Designing a helical minibinder against an XRE family regulator

How does a small protein hold on to a surface that mixes carboxylates with nonpolar side chains? Charged groups give up their water reluctantly unless offered polar partners, while nonpolar groups favor being covered. Our site, on an XRE family transcriptional regulator from Bacillota, poses both problems to a 74-residue helical minibinder.

The target sequence: MDTRKMSNGESELFEFDEDTKPYFVDYTLTDFIVKMINEKRITTAQIADLSNLEPNYINKLRIGQIKKPSRDKLLQLAFGLSFTEDETQLLLRLAGLCALYPRFKRDYIIMTCIRANKSIWECNDYLIENGVDGVVTEE

The starting binder: MIQRKIYIIYRAAKKYAKELGESIDSKEATKALEKLAKKNPKELKKLAKFVKSGKKTKSEKKKIVKKVKKLIKQ

The predicted pose of the binder on its target:
Amino acid sequence: MDTRKMSNGESELFEFDEDTKPYFVDYTLTDFIVKMINEKRITTAQIADLSNLEPNYINKLRIGQIKKPSRDKLLQLAFGLSFTEDETQLLLRLAGLCALYPRFKRDYIIMTCIRANKSIWECNDYLIENGVDGVVTEE
Amino acid sequence: MIQRKIYIIYRAAKKYAKELGESIDSKEATKALEKLAKKNPKELKKLAKFVKSGKKTKSEKKKIVKKVKKLIKQ
């Protein structure tokens, strides 16, 4: 049976070929986190200080031990690694979490801080001053 | 984590200053506390621990505000 002649039924629902292969994401959340840490050439201690994440938590993320990281933990990581807005949205999507949506006031402030390259600490000040929950606690 | 200690201190100082009818600028406080962290990290740790320990009396709040304002002026 010729594969060209199999363009029927189930084949017509999906048209996968070598040209569409680069279009699809084939890496995990863990793969992405490891790649980004390596590309930024940043130490775990530096990430921890910039993100307010514990060093052990970062290490667990790097080995895939955290099955379902919370959205705010991943946002802390995004600030700690100085992610762009696009990198932050991809991080959340790979985790199966809701994207930042600018019509939500809290998300709007977070997105604005990411675009302006503000620290997690500056972002937390803006969040609290605007009457929404911070990403990091004050305790 | 140095930046967390700095954050805890200036957030408390800013909050207490407001309660006392005063103000503290976050950027100036951050710069002053970063300078303290470089010159005397033990003092920064001690201040952060004091700020974090339990509920503060009005006298203790005044002391924290005064300390941070003094660091800003140095």

Every structure below, and every gain, loss or lack of effect, is a computational estimate rather than a measurement. Each mutant is made from the running best and compared with it.

1. For the K55E mutant, predicted affinity stays about level with that of the starting design. Binder Lys55 lies in a loop with no lasting target contact, and glutamate finds none either. Elsewhere, binder Lys27 comes near the similarly charged target Lys118, at no evident cost. The starting design remains the running best.

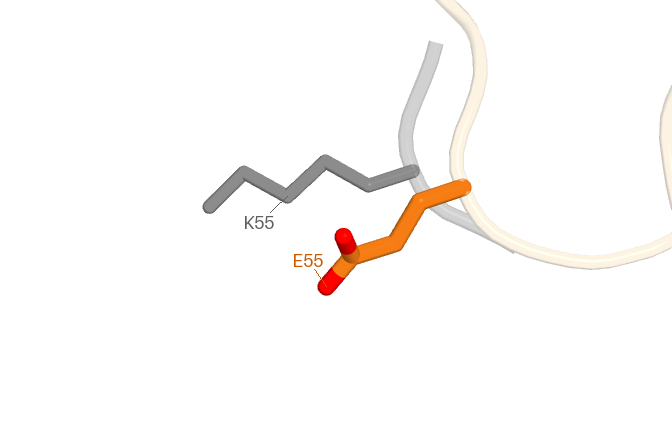
K55E, with the old side chain gray and the new one orange; target residues, blue in other close-ups, are too distant to draw. Here and below, any dashes link polar atoms that lie close in one sampled model; a bond that most other predictions lack is treated as absent in the text.

2. All told, the K27R mutant is predicted to bind more weakly. Binder Lys27, in helix 2, only grazes target Glu122, yet with arginine the binder cannot be placed reliably. The charge is unchanged, and so marginal a contact does not explain the loss. Lysine stays.

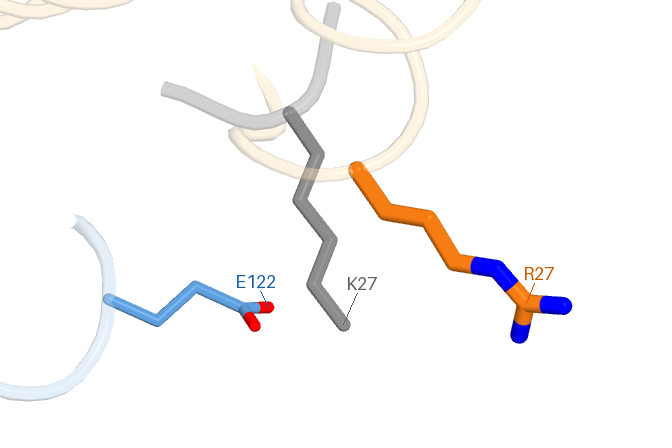
K27R beside target Glu122.

3. From what the model says, R4Y likely diminishes binding. Binder Arg4, in helix 1, lies against target Asn52 and Trp121 and hydrogen-bonds to Asn52 and the target backbone at Thr137 and Glu139. The mutant's binding geometry is uncertain. We can infer that, in this particular design, a phenol ring fails to repay the loss of arginine's polar contacts. The mutation is dropped.

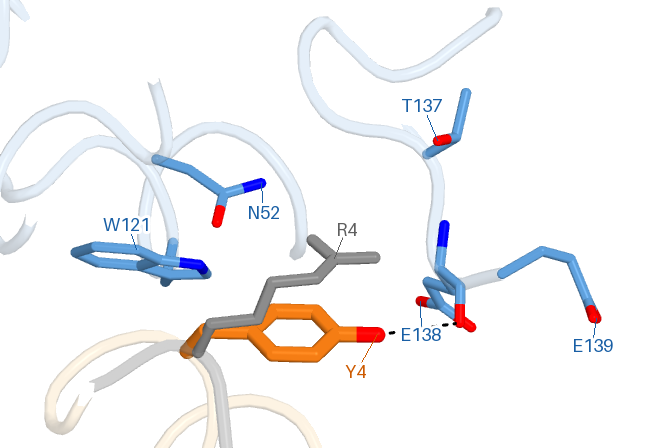
R4Y with target Asn52, Trp121 and Thr137 to Glu139.

4. With Q3R+Y10Q, the modelled binder may well bind more avidly. Both positions are in helix 1. Binder Arg3 keeps glutamine's backbone hydrogen bond to target Asp49 and its packing against target Asp49 and Trp121. Binder Gln10 keeps the hydrogen bond to target Asp125 but loses tyrosine's packing, while binder Tyr7 gains a hydrogen bond to that same aspartate. Added positive charge plausibly suits this acidic surface, but neither mutation is tested alone. Both are carried forward.

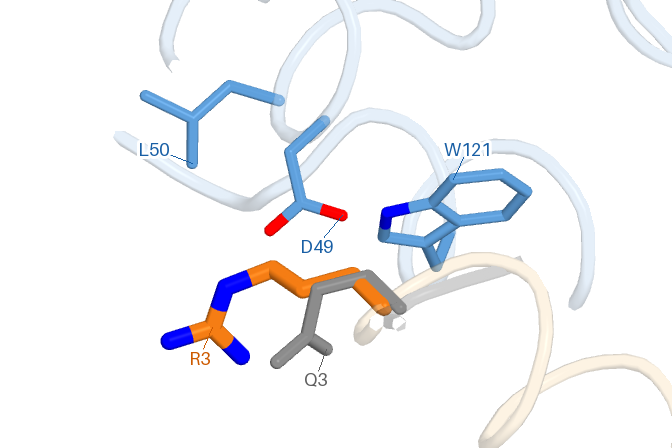
Q3R with target Asp49, Leu50 and Trp121.

5. For the R3A+R4E mutant, computed affinity falls steeply relative to the running best. Between them, the binder's arginines touch target Asp49, Asn52 and Trp121, and after their replacement no dependable complex emerges. Removing positive charge and adding a carboxylate probably causes repulsion at an acidic site, though we cannot divide the blame. Neither mutation is kept.

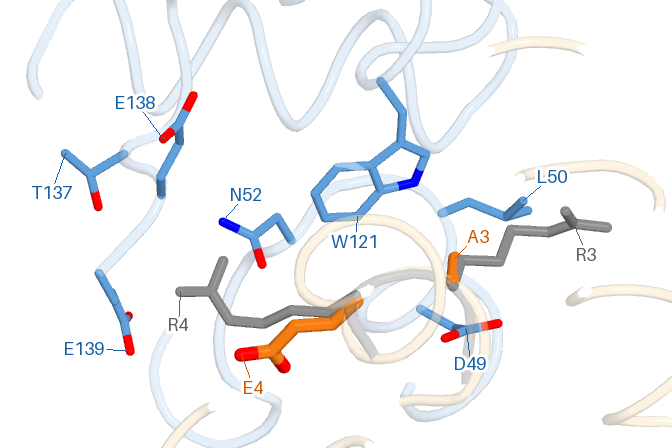
R3A+R4E laid onto the earlier design's pose, near target residues including Asp49, Asn52, Trp121 and Glu138.

6. The I2H mutant is expected to bind far more weakly. Binder Ile2, at the start of helix 1, meets target Asp49 through a backbone hydrogen bond, which histidine could in principle also make. The mutant has no well-defined placement, and the contacts do not tell us why. Isoleucine is retained.

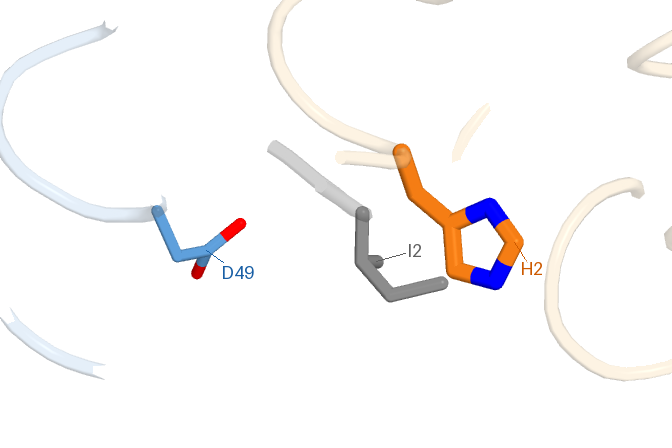
I2H beside target Asp49.

7. According to the model, Y7F likely diminishes binding greatly. Binder Tyr7, in helix 1, rests against target Trp121 and Asn124 and hydrogen-bonds to target Asn124 and Asp125. Phenylalanine lacks only the hydroxyl, yet leaves the binder's position unresolved. So clean a comparison suggests that the ring needs its polar tip here. Tyrosine stays.

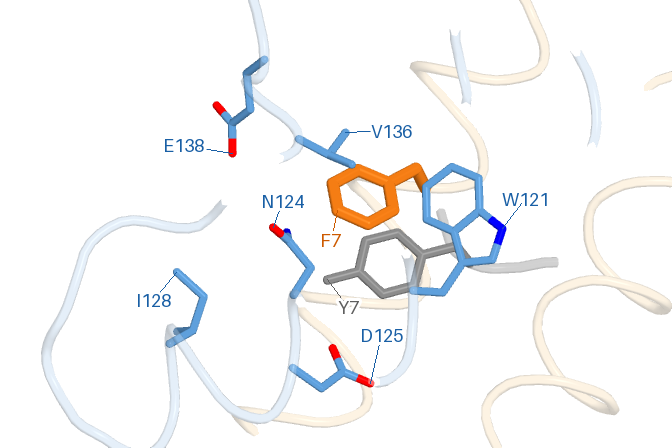
Y7F among target residues including Trp121, Asn124, Asp125 and Glu138.

8. With R3Y, the binder is predicted to hold the target less avidly. Binder Tyr3 reproduces arginine's backbone hydrogen bond to target Asp49 and its packing against target Asp49 and Trp121, so the contacts alone offer no explanation. Weaker electrostatic attraction may contribute in this background. The running best is unchanged.

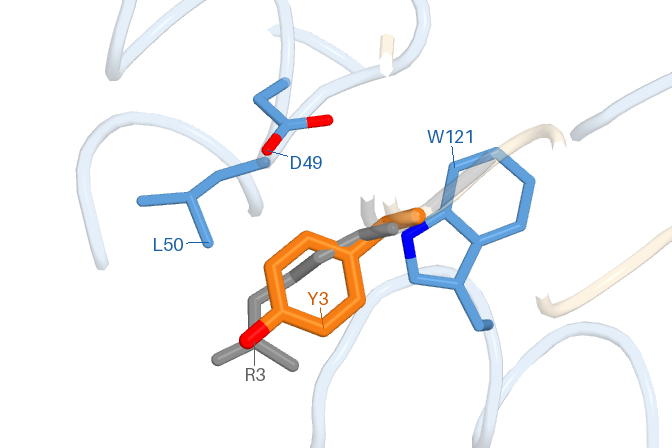
R3Y with target Asp49, Leu50 and Trp121.

9. For the I2F+Q10S+K14R mutant, predicted affinity falls. In the running best, these helix 1 positions supply, respectively, a backbone hydrogen bond to target Asp49, a hydrogen bond to target Asp125 and a salt bridge to target Glu129. The mutant gives no trustworthy arrangement, so we cannot tell which survive or which mutation does the harm. All are discarded.

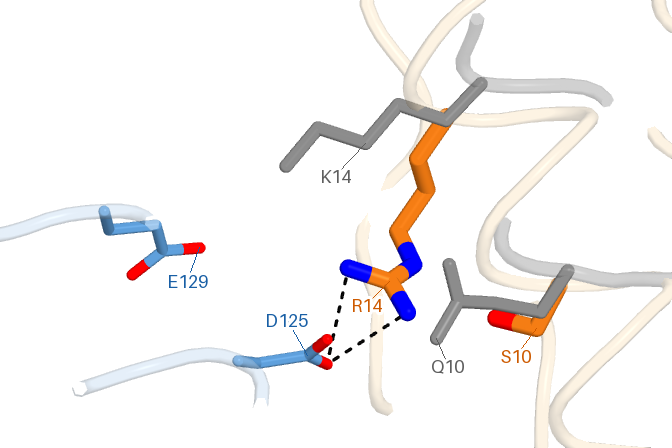
Q10S+K14R with target Asp125 and Glu129.

10. All told, the S26F mutant is computed to bind more strongly. Binder Ser26, in helix 2, scarcely reaches target Asp125, whereas phenylalanine lies across target Trp121, Glu122 and Asp125. The ring probably helps by covering the indole and the carbon portions of the acidic side chains. Polar contacts shift too: binder Tyr7 and Gln10 lose their hydrogen bonds to Asp125, binder Lys14 forms a salt bridge with it, and Tyr7 now touches and hydrogen-bonds to target Glu138. This becomes the running best.

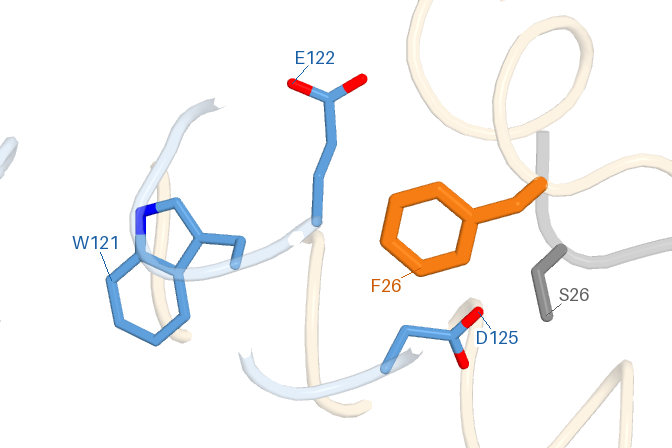
S26F with target Trp121, Glu122 and Asp125.

11. From what the model says, I2H on this newer background likely diminishes binding sharply. Binder Ile2 still shows just its backbone hydrogen bond to target Asp49, and histidine again leaves the complex ill-defined. The added packing from helix 2 does not rescue the mutation, which is set aside.

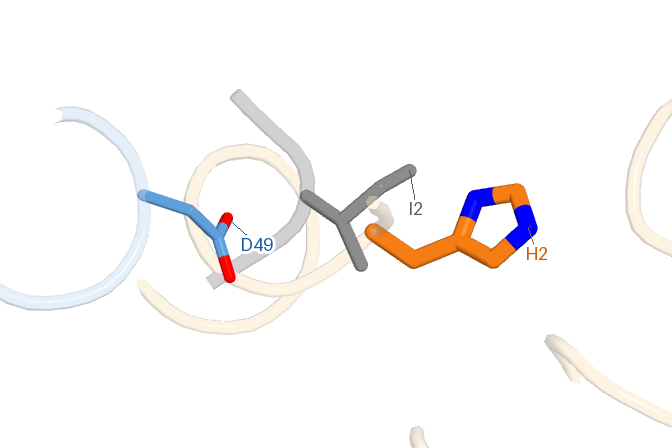
I2H in the newer background, beside target Asp49.

12. With R3Q+R4F+Q10Y, the modelled binder may well bind more avidly. Binder Gln3 still touches target Trp121 but gives up arginine's contacts with target Leu50 and Asp49, which by now include a salt bridge. Binder Met1 and Ile2 also let go of Asp49. Binder Phe4 loses the hydrogen bonds to target Asn52 and Thr137 and nestles against target Trp121, Val136 and Glu138. Binder Tyr10 restores packing and hydrogen bonding at target Asp125, where glutamine had lost contact. Aromatic packing seems to outweigh the polar losses, but the credit belongs to the whole set, which is carried forward.

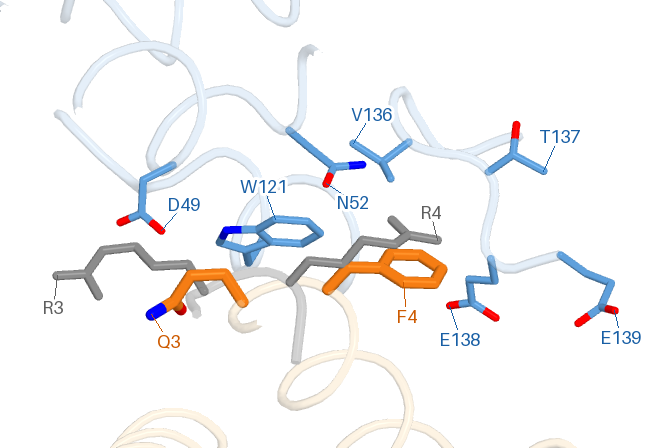
R3Q+R4F with target residues including Asp49, Asn52, Trp121, Val136 and Glu138.

13. For the S23D mutant, predicted affinity rises. Neither serine nor aspartate at this binder loop position makes a persistent target contact. Elsewhere, binder Phe4 gains packing against target Glu139 and binder Lys18 pairs with target Glu129, while binder Lys14 loses its salt bridges to target Asp125 and Glu129. The benefit is presumably indirect, perhaps through the loop's conformation, but the contacts do not establish a cause. The mutation is kept.

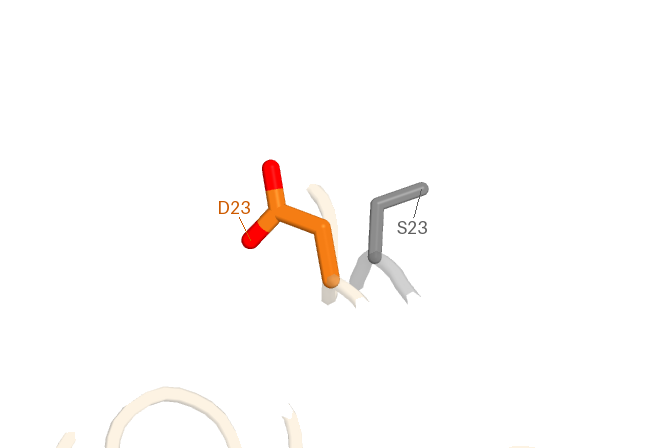
S23D, with no target residue near enough to draw.

14. The K31A+K70E mutant is expected to bind much as the running best does. Binder positions 31, in helix 2, and 70, in helix 4, do not engage the target before or after. Binder Phe4 slips away from target Glu139, but neither this nor the reduced positive charge has an apparent cost. The pair is not adopted.

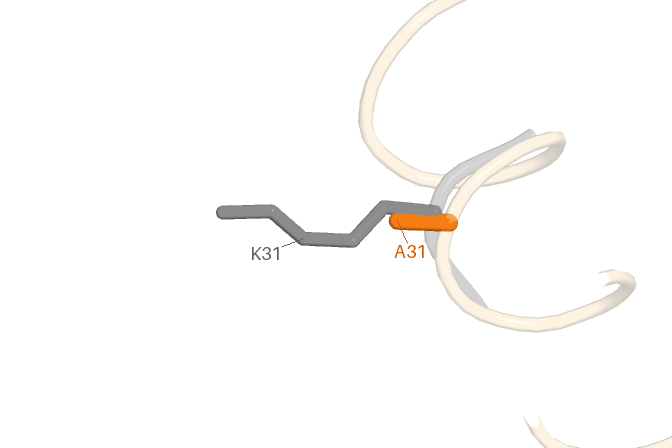
K31A, with no target residue within drawing distance.

15. By the model's account, M1G likely has little effect on binding. Binder Met1, ahead of helix 1, leans on target Asn52, and glycine loses that contact. A terminal residue is often mobile, which may be why its packing is worth so little. Methionine remains.

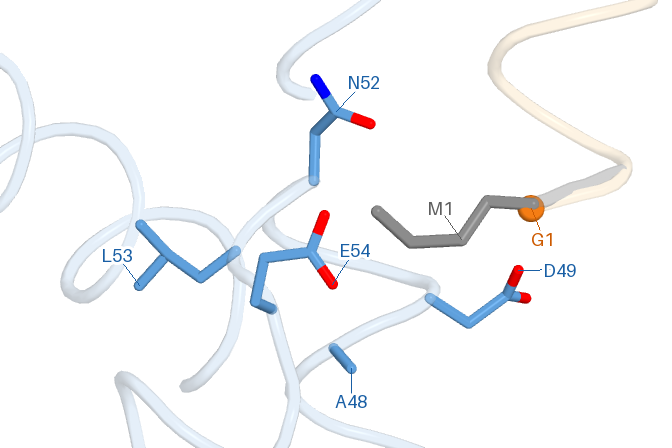
M1G near target Asp49, Asn52 and their neighbors.

16. With F26N, the binder is predicted to bind far less avidly. Binder Asn26 hydrogen-bonds to target Asp125 but forfeits the ring's packing across target Trp121, Glu122 and Asp125. Binder Tyr7 loses target Glu138 and binder Phe4 loses target Glu139, while binder Met1, Gln3 and Phe4 pick up target Leu53, Asp49 and Asn52, respectively. As with serine, a small polar group appears to be no substitute for a broad nonpolar face. Phenylalanine stays.

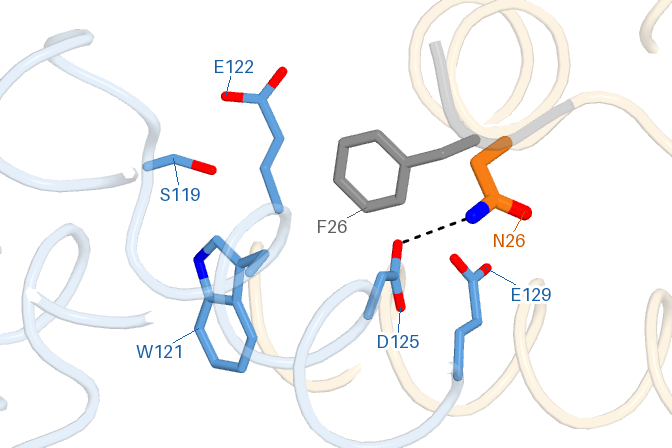
F26N with target residues including Trp121, Glu122 and Asp125.

17. For the K31A mutant, computed affinity stays about level. Neither side chain at this helix 2 position holds on to the target. Binder Phe4 again parts from target Glu139, suggesting that this contact matters little. The running best stands.

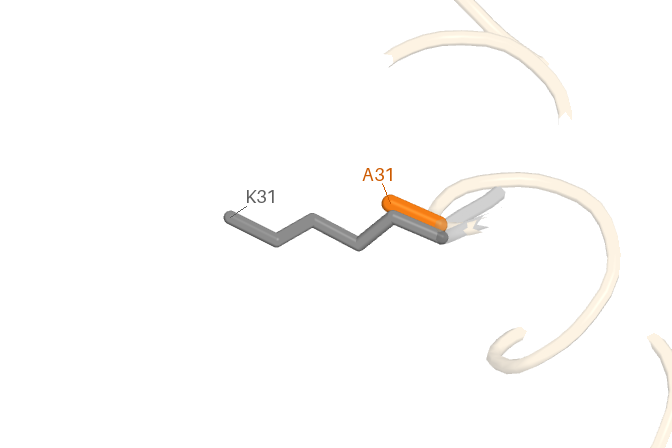
K31A alone, with no target residue close enough to show.

18. All told, the F4Y mutant is predicted to bind about equally well, and it is not adopted. Binder Tyr4 keeps the packing against target Trp121 but not against target Glu138 and Glu139, so the indole is probably the ring's main partner. Recall that tyrosine here is unfavorable in mutant 3. There it replaces arginine in a binder lacking Phe26 and Asp23: a verdict depends on both the residue replaced and its surroundings.

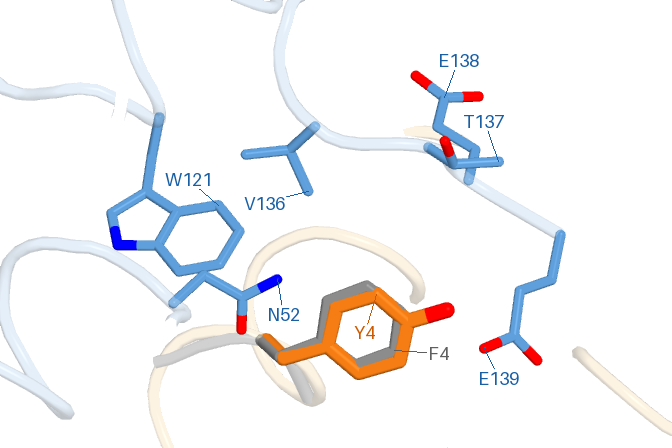
F4Y with target Asn52, Trp121 and Val136 to Glu139.

The best design overall is mutant 13. Because binder positions 3 and 10 have reverted, it differs from the start only by R4F+S23D+S26F. It is predicted to bind far better than the starting design, and its interface is modelled with confidence.

Its sequence: MIQFKIYIIYRAAKKYAKELGEDIDFKEATKALEKLAKKNPKELKKLAKFVKSGKKTKSEKKKIVKKVKKLIKQ

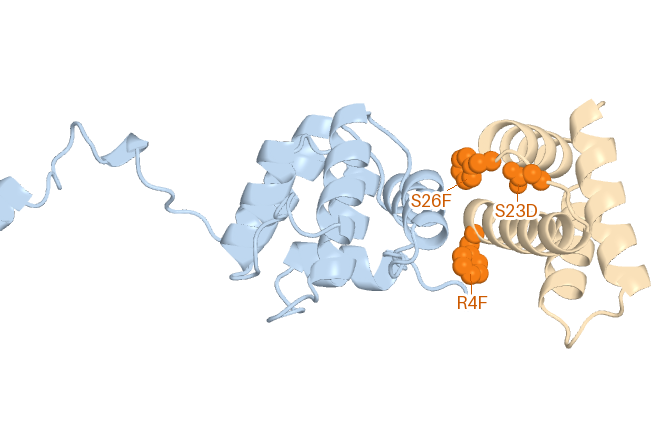
The whole final complex, with the target pale blue, the binder pale orange and the side chains that differ from the start as orange spheres.

What, then, does this target want? The predictions favor aromatic rings gathered around target Trp121: phenylalanine at binder position 26, phenylalanine or tyrosine at position 4 in the final background, and tyrosine at position 7, whose hydroxyl can serve target Asn124 and Glu138. Binder Gln3 adds packing against the same indole, and binder Tyr10 covers and hydrogen-bonds to target Asp125.

Around this core, the favored design offers positive side chains to the target's acids. Binder Arg11 forms salt bridges with target Asp125, Glu129 and Glu138, and binder Lys18 with Glu129, although neither is tested by mutation. Aspartate is preferred to serine at binder position 23, apparently for indirect reasons, while the changes tried at positions 1, 31, 55 and 70 make little difference.

In the binder, the predictions argue most strongly against a small polar residue at position 26, loss of the Tyr7 hydroxyl, histidine at position 2, and alanine at position 3 combined with glutamate at position 4. They also disfavor tyrosine at position 3 and arginine at position 27.